Substitutions in a minibinder against a TNase-like domain

The target is a TNase-like domain-containing protein from Alphaproteobacteria, possibly just one domain of it.

Target sequence: MRLFGIDAPEMDHPYGKQAKWAMVKLCKGHLITAEIVDEDAHGRTVARCLLPDGRDLSAELVKQGLALDWPKYSGGKYRGLETEGVRKKLWRAAVRQQGRAELWDKYPTAQQRRDNS

The binder is a 70-residue miniprotein. Starting sequence: QSLKELLSKGGLYFAKGKDPKTGKPKPILFNDPDNIRPDPDKKDSYIITDNDGKTFIVDESDIIEVRDIQ

Predicted complex (target, then binder):
């Protein structure tokens, strides 16, 4: 399952755990109604999730500087909510949107170096 | 009981439940162990209660842990 229209860091990349924790904290104590908007190329459900008060879960992660807008899927819906400098902070997600994820291999994280040893 | 234990540790789950009155799919995202209980009438099935008190039935095989938000 993927959240609609945003690009969040992988769990093993910088800020990935923080993004997951932010999502869990927003969802805590609530049952979240999801709108299925698509299925991705890997068969994963793409859903737009609303908190009980009507806030968009994807929008909240972008506002916290923990995800990027993904214009290919959102049409630019969340771009104005991005925090200043977030594309440098979450550069791995930014280059993935450009089709340049091979750059991840040139700058491995400390965790990836330990796993490859 | 492992699902309820995982929920109490902050796990997040996605399920394609069905509305028992209409039979229509209702996709739900949940984290609260108080919103889920075993269905007494069906093995490996759970009853989920939403914030409005409406109930939905899901099979355990239709419940997916959300490990990444990608």

The site on the target includes its first few residues, a helix bearing Lys20, Met23, Val24 and Cys27, and the loop from Lys28 to Ala34. All structures and changes in binding here come from computation, not experiment.

Each step makes substitutions in the incumbent, the best binder so far, and they are carried forward only if they improve on it. The first incumbent is the starting design, which the modelling cannot place confidently on the target.

1. Q: What do the loop substitutions Val66Phe and Arg67Lys do? A: Predicted affinity is lower. One adds an aromatic ring and the other keeps a positive charge, but neither design has a reliable pose, so contacts cannot explain the loss.

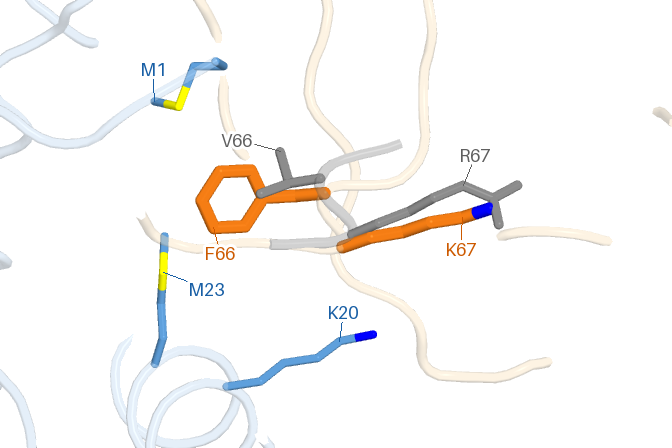
Val66Phe and Arg67Lys with target Met1, Lys20 and Met23; old side chains are gray, new ones orange and target residues blue. These views use one predicted model apiece and draw its polar contacts as dashes; the discussion ignores those that don't recur across predictions.

2. Q: How do Gly10Met, in a loop, and Phe14Ala, in strand 1, fare? A: The pair is computed to be unfavorable. It restricts a flexible backbone position and removes a large hydrophobic side chain, and the binder's placement stays uncertain.

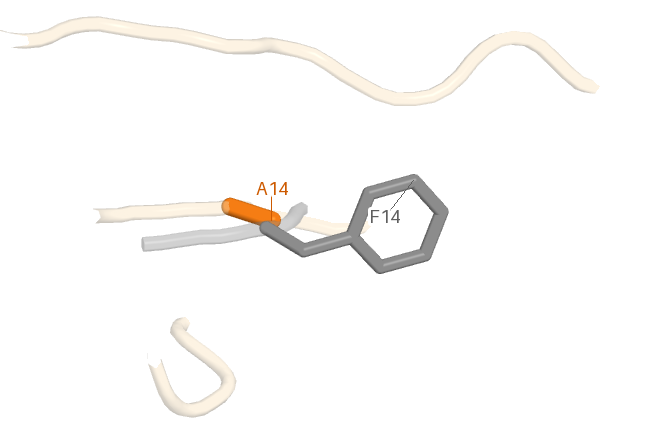
Phe14Ala, with no target residue near enough to be drawn.

3. Q: What follows from Ile28Phe, in strand 2, and Asn31Asp, in a loop? A: Predicted affinity falls. The added ring and negative charge bring no dependable binding geometry to interpret.

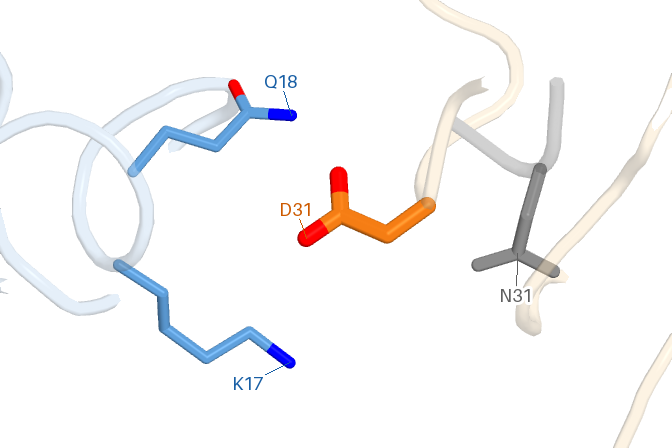
Asn31Asp with target Lys17 and Gln18.

4. Q: What about Leu29Ile in strand 2, Asp50Ser in strand 4 and Arg67Pro in a loop? A: Together they are computed to be unfavorable. They shift a side-chain branch and remove two opposite charges, leaving the pose unresolved.

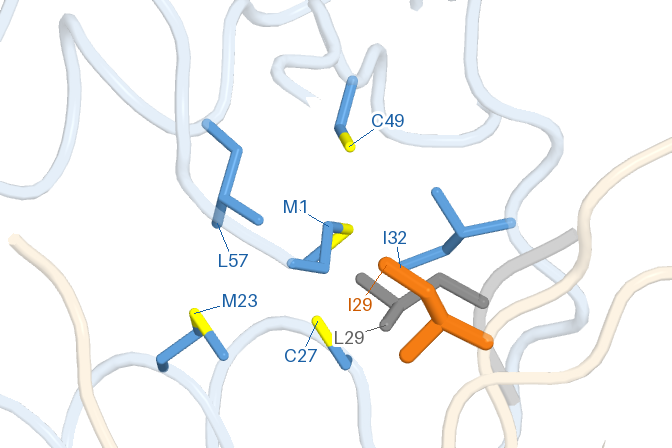
Leu29Ile with target Met1, Met23, Cys27, Ile32, Cys49 and Leu57.

5. Q: What happens with Leu12Phe, in a loop, and Leu29Phe, in strand 2? A: The variant has lower predicted affinity. Both side chains stay hydrophobic while growing bulkier, and no credible docking emerges.

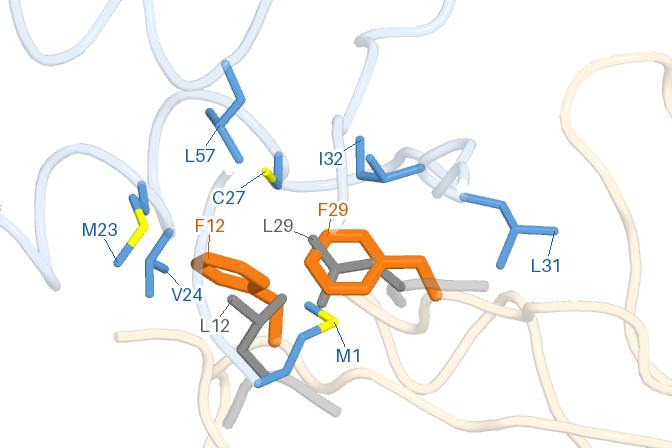
Leu12Phe and Leu29Phe with target residues including Met23, Val24, Cys27 and Ile32.

6. Q: How do the strand substitutions Phe14Ile and Ile48Val compare with the incumbent? A: They are computed to be unfavorable. Both shrink hydrophobic side chains, but without a trustworthy complex the cause is unclear.

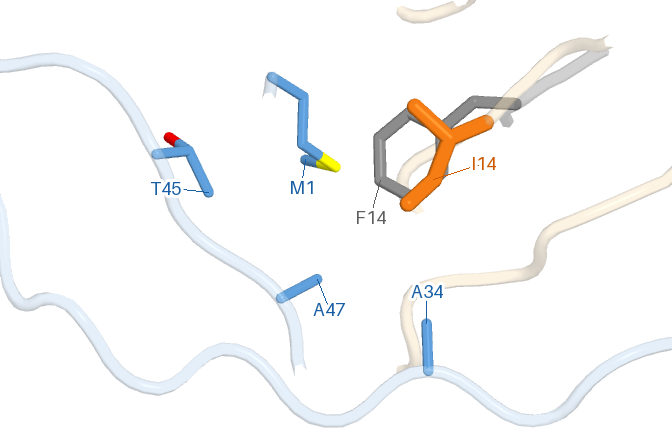
Phe14Ile with target Met1, Ala34, Thr45 and Ala47.

7. Q: What if Leu29Ile is paired with the loop substitutions Asp32Asn and Asn51Glu? A: Predicted affinity is lower. A negative charge moves between binder loops, and the model still settles on no interface.

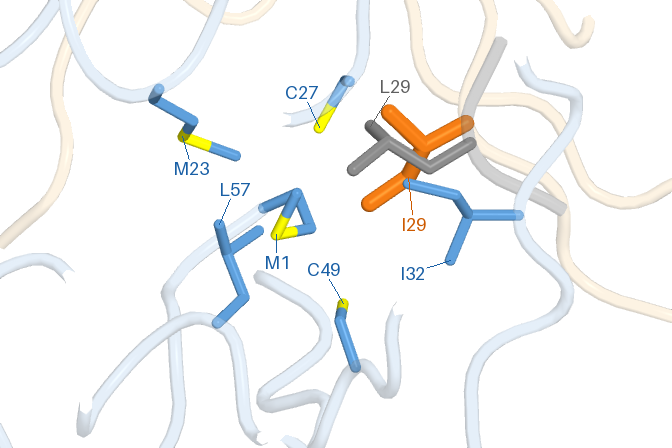
Leu29Ile with target residues including Cys27, Ile32 and Cys49.

8. Q: What comes of Lys26Gln, Asp68Ile and Gln70Arg, all in loops? A: The set is computed to be unfavorable. It rearranges charges, chiefly at the binder's tail, with no firm pose to show why that hurts.

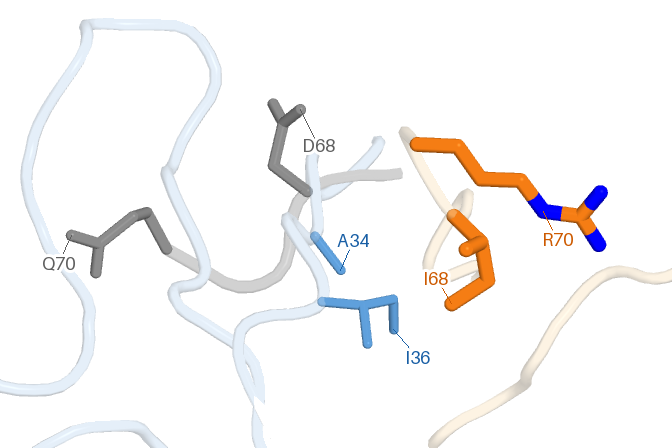
Asp68Ile and Gln70Arg with target Ala34 and Ile36.

9. Q: What do the loop substitutions Lys26Arg and Asn31Ala do? A: Predicted affinity is much higher, and this variant becomes the incumbent. The binder now has a well-defined pose. Its Arg26 hydrogen-bonds to and rests against target Thr33, while its Ala31 touches target Val24. A methyl group plausibly suits that nonpolar helix surface better than an amide, though the two substitutions share the credit.

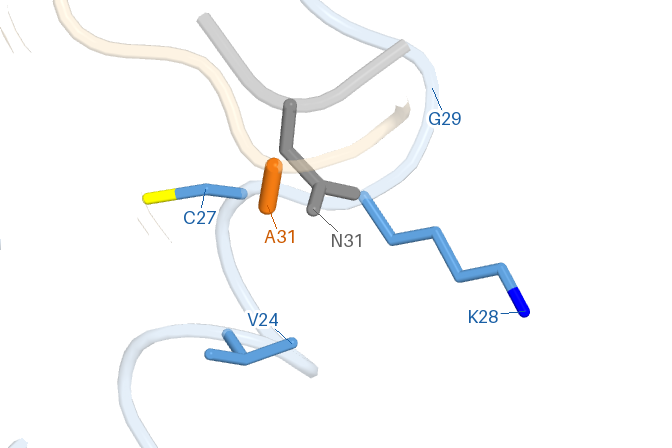
Asn31Ala with target Val24, Cys27, Lys28 and Gly29.

10. Q: How do Phe14Tyr and Leu29Phe, in strands, fare with Ile69Gly in the tail? A: They are computed to be strongly unfavorable, and the pose dissolves. In the incumbent, Phe14 lies against target Met1, Ala34 and Thr45. Binder Leu29 meets target Met1, Cys27 and Cys49, and binder Ile69 nestles among target Ala8, Ala19, Met23 and Leu61. An added hydroxyl, extra bulk or a deleted side chain could each spoil this largely hydrophobic packing.

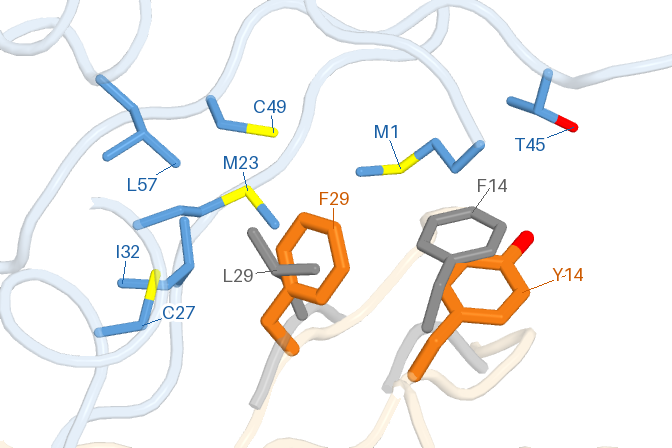
Phe14Tyr and Leu29Phe with target residues including Met1, Cys27, Thr45 and Cys49.

11. Q: What is the effect of Ser61Lys and Arg67Pro, both in loops? A: Predicted affinity drops. Binder position 61 makes no lasting contact in either form, and position 67 only grazes target Met11 and Lys20 before and after. These contacts do not explain the loss.

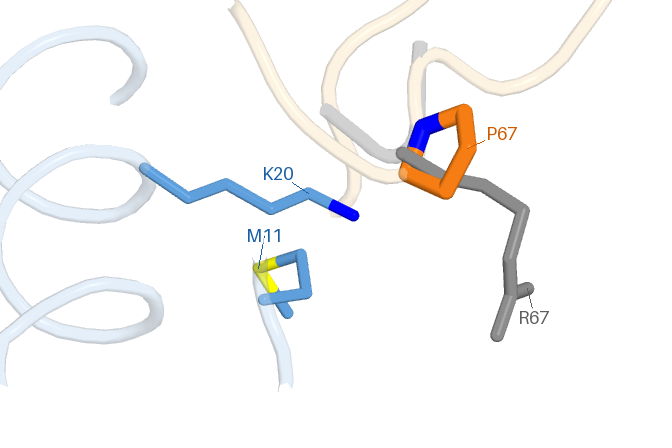
Arg67Pro with target Met11 and Lys20.

12. Q: What about Ala31Asn, a reversion, with Asp50Met in strand 4? A: Predicted affinity is far lower. The binder can no longer be placed reliably, having given up Ala31 against target Val24, and Asp50, which touched target His30 and Leu31 and hydrogen-bonded to the latter's backbone. Methionine is poorly suited to making that bond, so either substitution could be responsible.

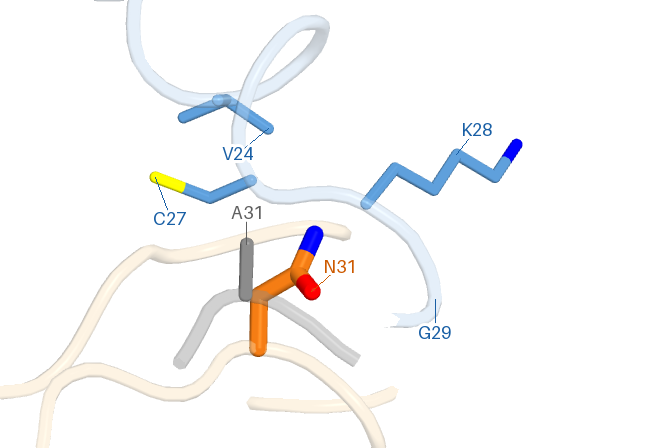
Ala31Asn with target Val24, Cys27, Lys28 and Gly29.

13. Q: What happens to the tail with Asp68Arg and Gln70Lys? A: The pair is computed to be highly unfavorable. Binder Asp68 sits near the like-charged target Glu10, so reversing its charge looks sensible, yet the pose is lost. Asp68 also hydrogen-bonded to the backbone of target Met11, and binder Gln70 to target Glu10. Those bonds may matter more than the repulsion.

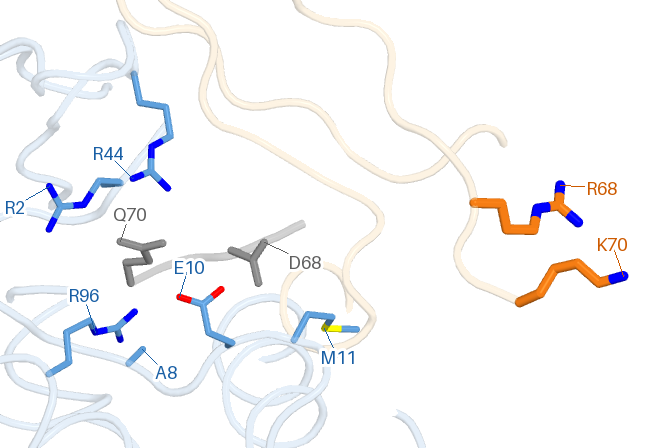
Asp68Arg and Gln70Lys with target residues including Arg2, Glu10, Met11 and Arg96.

14. Q: What does Arg67Pro do alone? A: Predicted affinity is essentially unchanged, so the incumbent stays. Proline, like arginine, just brushes target Met11 and Lys20. Binder Asp32 gains contact with target Lys28, while hydrogen bonds from binder Arg26, Val66 and Ile69 to target Thr33, Lys20 and Leu3, respectively, disappear. By inference, the loss in step 11 came from Ser61Lys or the combination.

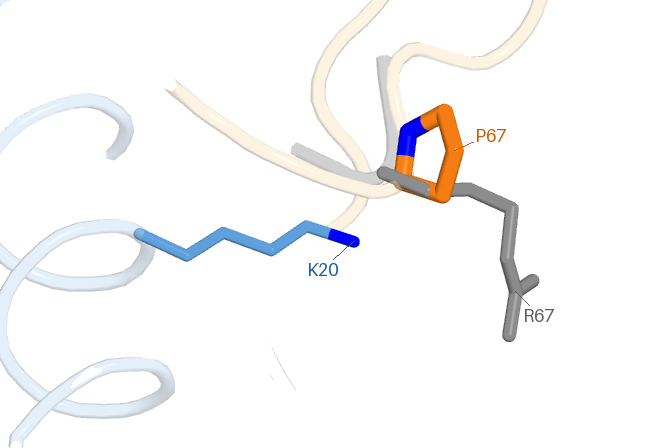
Arg67Pro with target Lys20.

15. Q: How do Leu12Ile and Asp68His, in loops, fare with Lys54Val in strand 5? A: Predicted affinity falls sharply, and the pose becomes uncertain. Binder Leu12 had fitted against target Met23 and Cys27, where isoleucine's different branching may fit poorly. Binder Lys54 only skimmed target Leu31. Replacing Asp68 again removes the aspartate that bonded to target Met11, but no single cause is isolated.

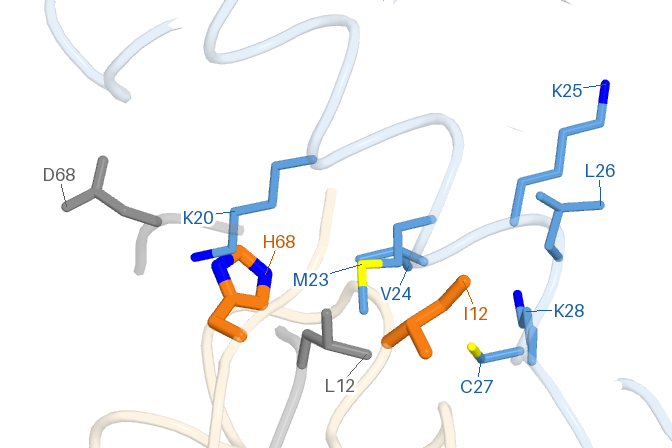
Leu12Ile and Asp68His with target residues including Lys20, Met23, Val24 and Cys27.

16. Q: What follows from Leu29Asn, in strand 2, and Asn51His, in a loop? A: They are computed to be very unfavorable, leaving no convincing pose. Binder Leu29 combined hydrophobic packing with a backbone hydrogen bond to target Ile32, and binder Asn51 hydrogen-bonded to the backbone of target Gly29. Burying a polar amide in leucine's place is probably costly, and histidine may not reproduce asparagine's bonding geometry.

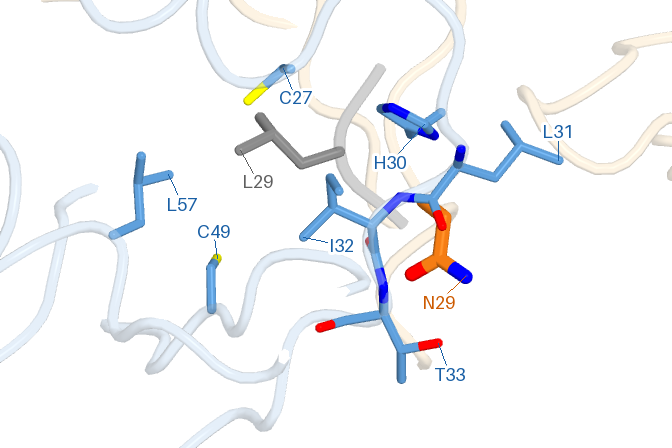
Leu29Asn with target residues including Cys27, Ile32, Cys49 and Leu57.

17. Q: What do Gly17Ala and Asn35Phe, in loops, do with Ile64Ser in strand 6? A: Predicted affinity is higher, giving a new incumbent. None of these positions had a persistent contact, but binder Phe35 now covers target Gly29, His30 and Leu31. Binder Ile28 also reaches target Leu31, and binder Asp32 bonds to the backbone of target Gly29, while binder Asp50 and Asn51 lose some contact with that loop. The ring is a plausible source of the gain, though it is not tested alone.

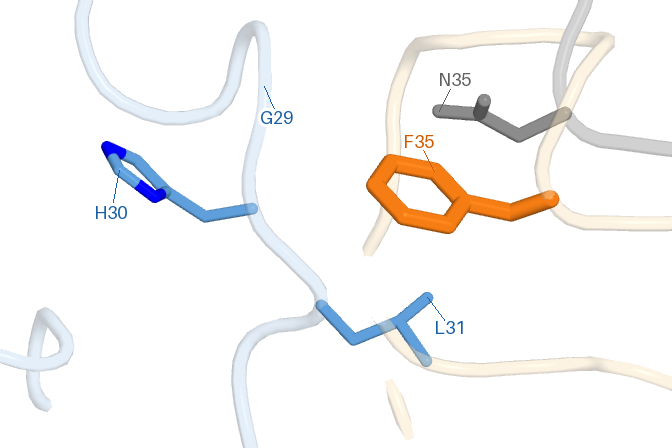
Asn35Phe with target Gly29, His30 and Leu31.

18. Q: What is the effect of Ile28Leu in strand 2? A: It is computed to be favorable and is kept. Both side chains lean on target Leu31, so the contacts alone do not explain the gain. Leucine may simply match that surface more closely.

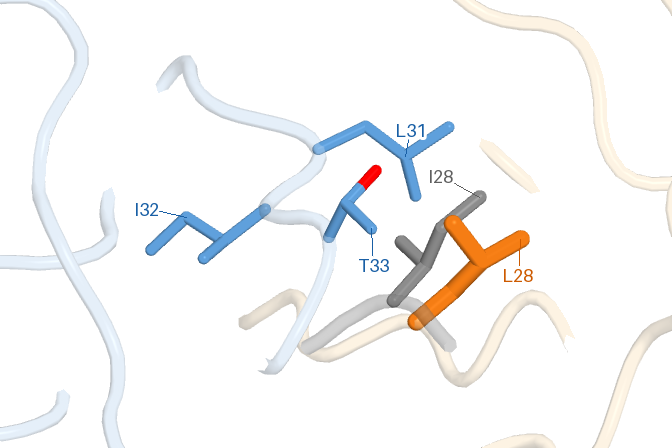
Ile28Leu with target Leu31, Ile32 and Thr33.

The best design overall carries Gly17Ala, Lys26Arg, Ile28Leu, Asn31Ala, Asn35Phe and Ile64Ser. Its modelled interface is confident, and its predicted affinity is far higher than the starting design's.

Final sequence: QSLKELLSKGGLYFAKAKDPKTGKPRPLLFADPDFIRPDPDKKDSYIITDNDGKTFIVDESDISEVRDIQ

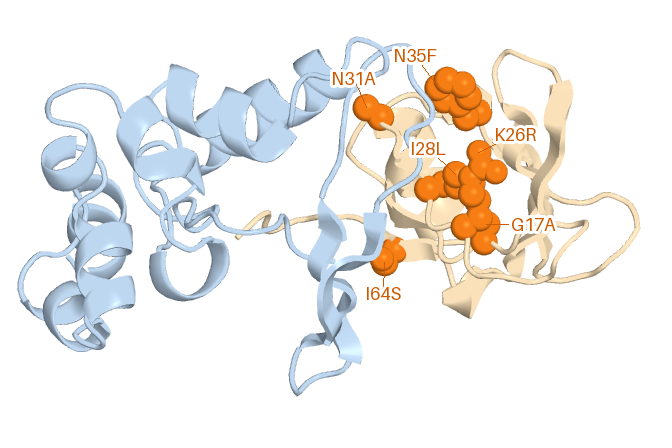
The final complex, with the target pale blue, the binder pale orange and side chains that differ from the start as orange spheres.

For this target, the predictions favor hydrophobic packing alongside backbone pairing. Binder Leu12, Leu29 and a small Ala31 cover the target helix around Met23, Val24 and Cys27. Binder Phe14 meets target Met1, and binder Leu28, Phe30, Phe35 and Ile48 gather around target Leu31. Binder Ile69 packs against target Ala8, Ala19 and Met23. The backbones of binder Pro27, Leu29 and Ile69 pair with target Ala34, Ile32 and Leu3, respectively.

Polar side chains complete the modelled interface: binder Arg26 bonds to target Thr33, binder Asp32 and Asn51 to the backbone of target Gly29, and binder Gln70 to target Glu10, while binder Glu65 forms a salt bridge with target Lys20.

The predictions argue against polar or bulkier replacements for binder Leu29, polar residues at position 31, removing the Ile69 side chain, and making the tail more positive merely to complement target Glu10. These cautions come from combined substitutions, so each remains an inference.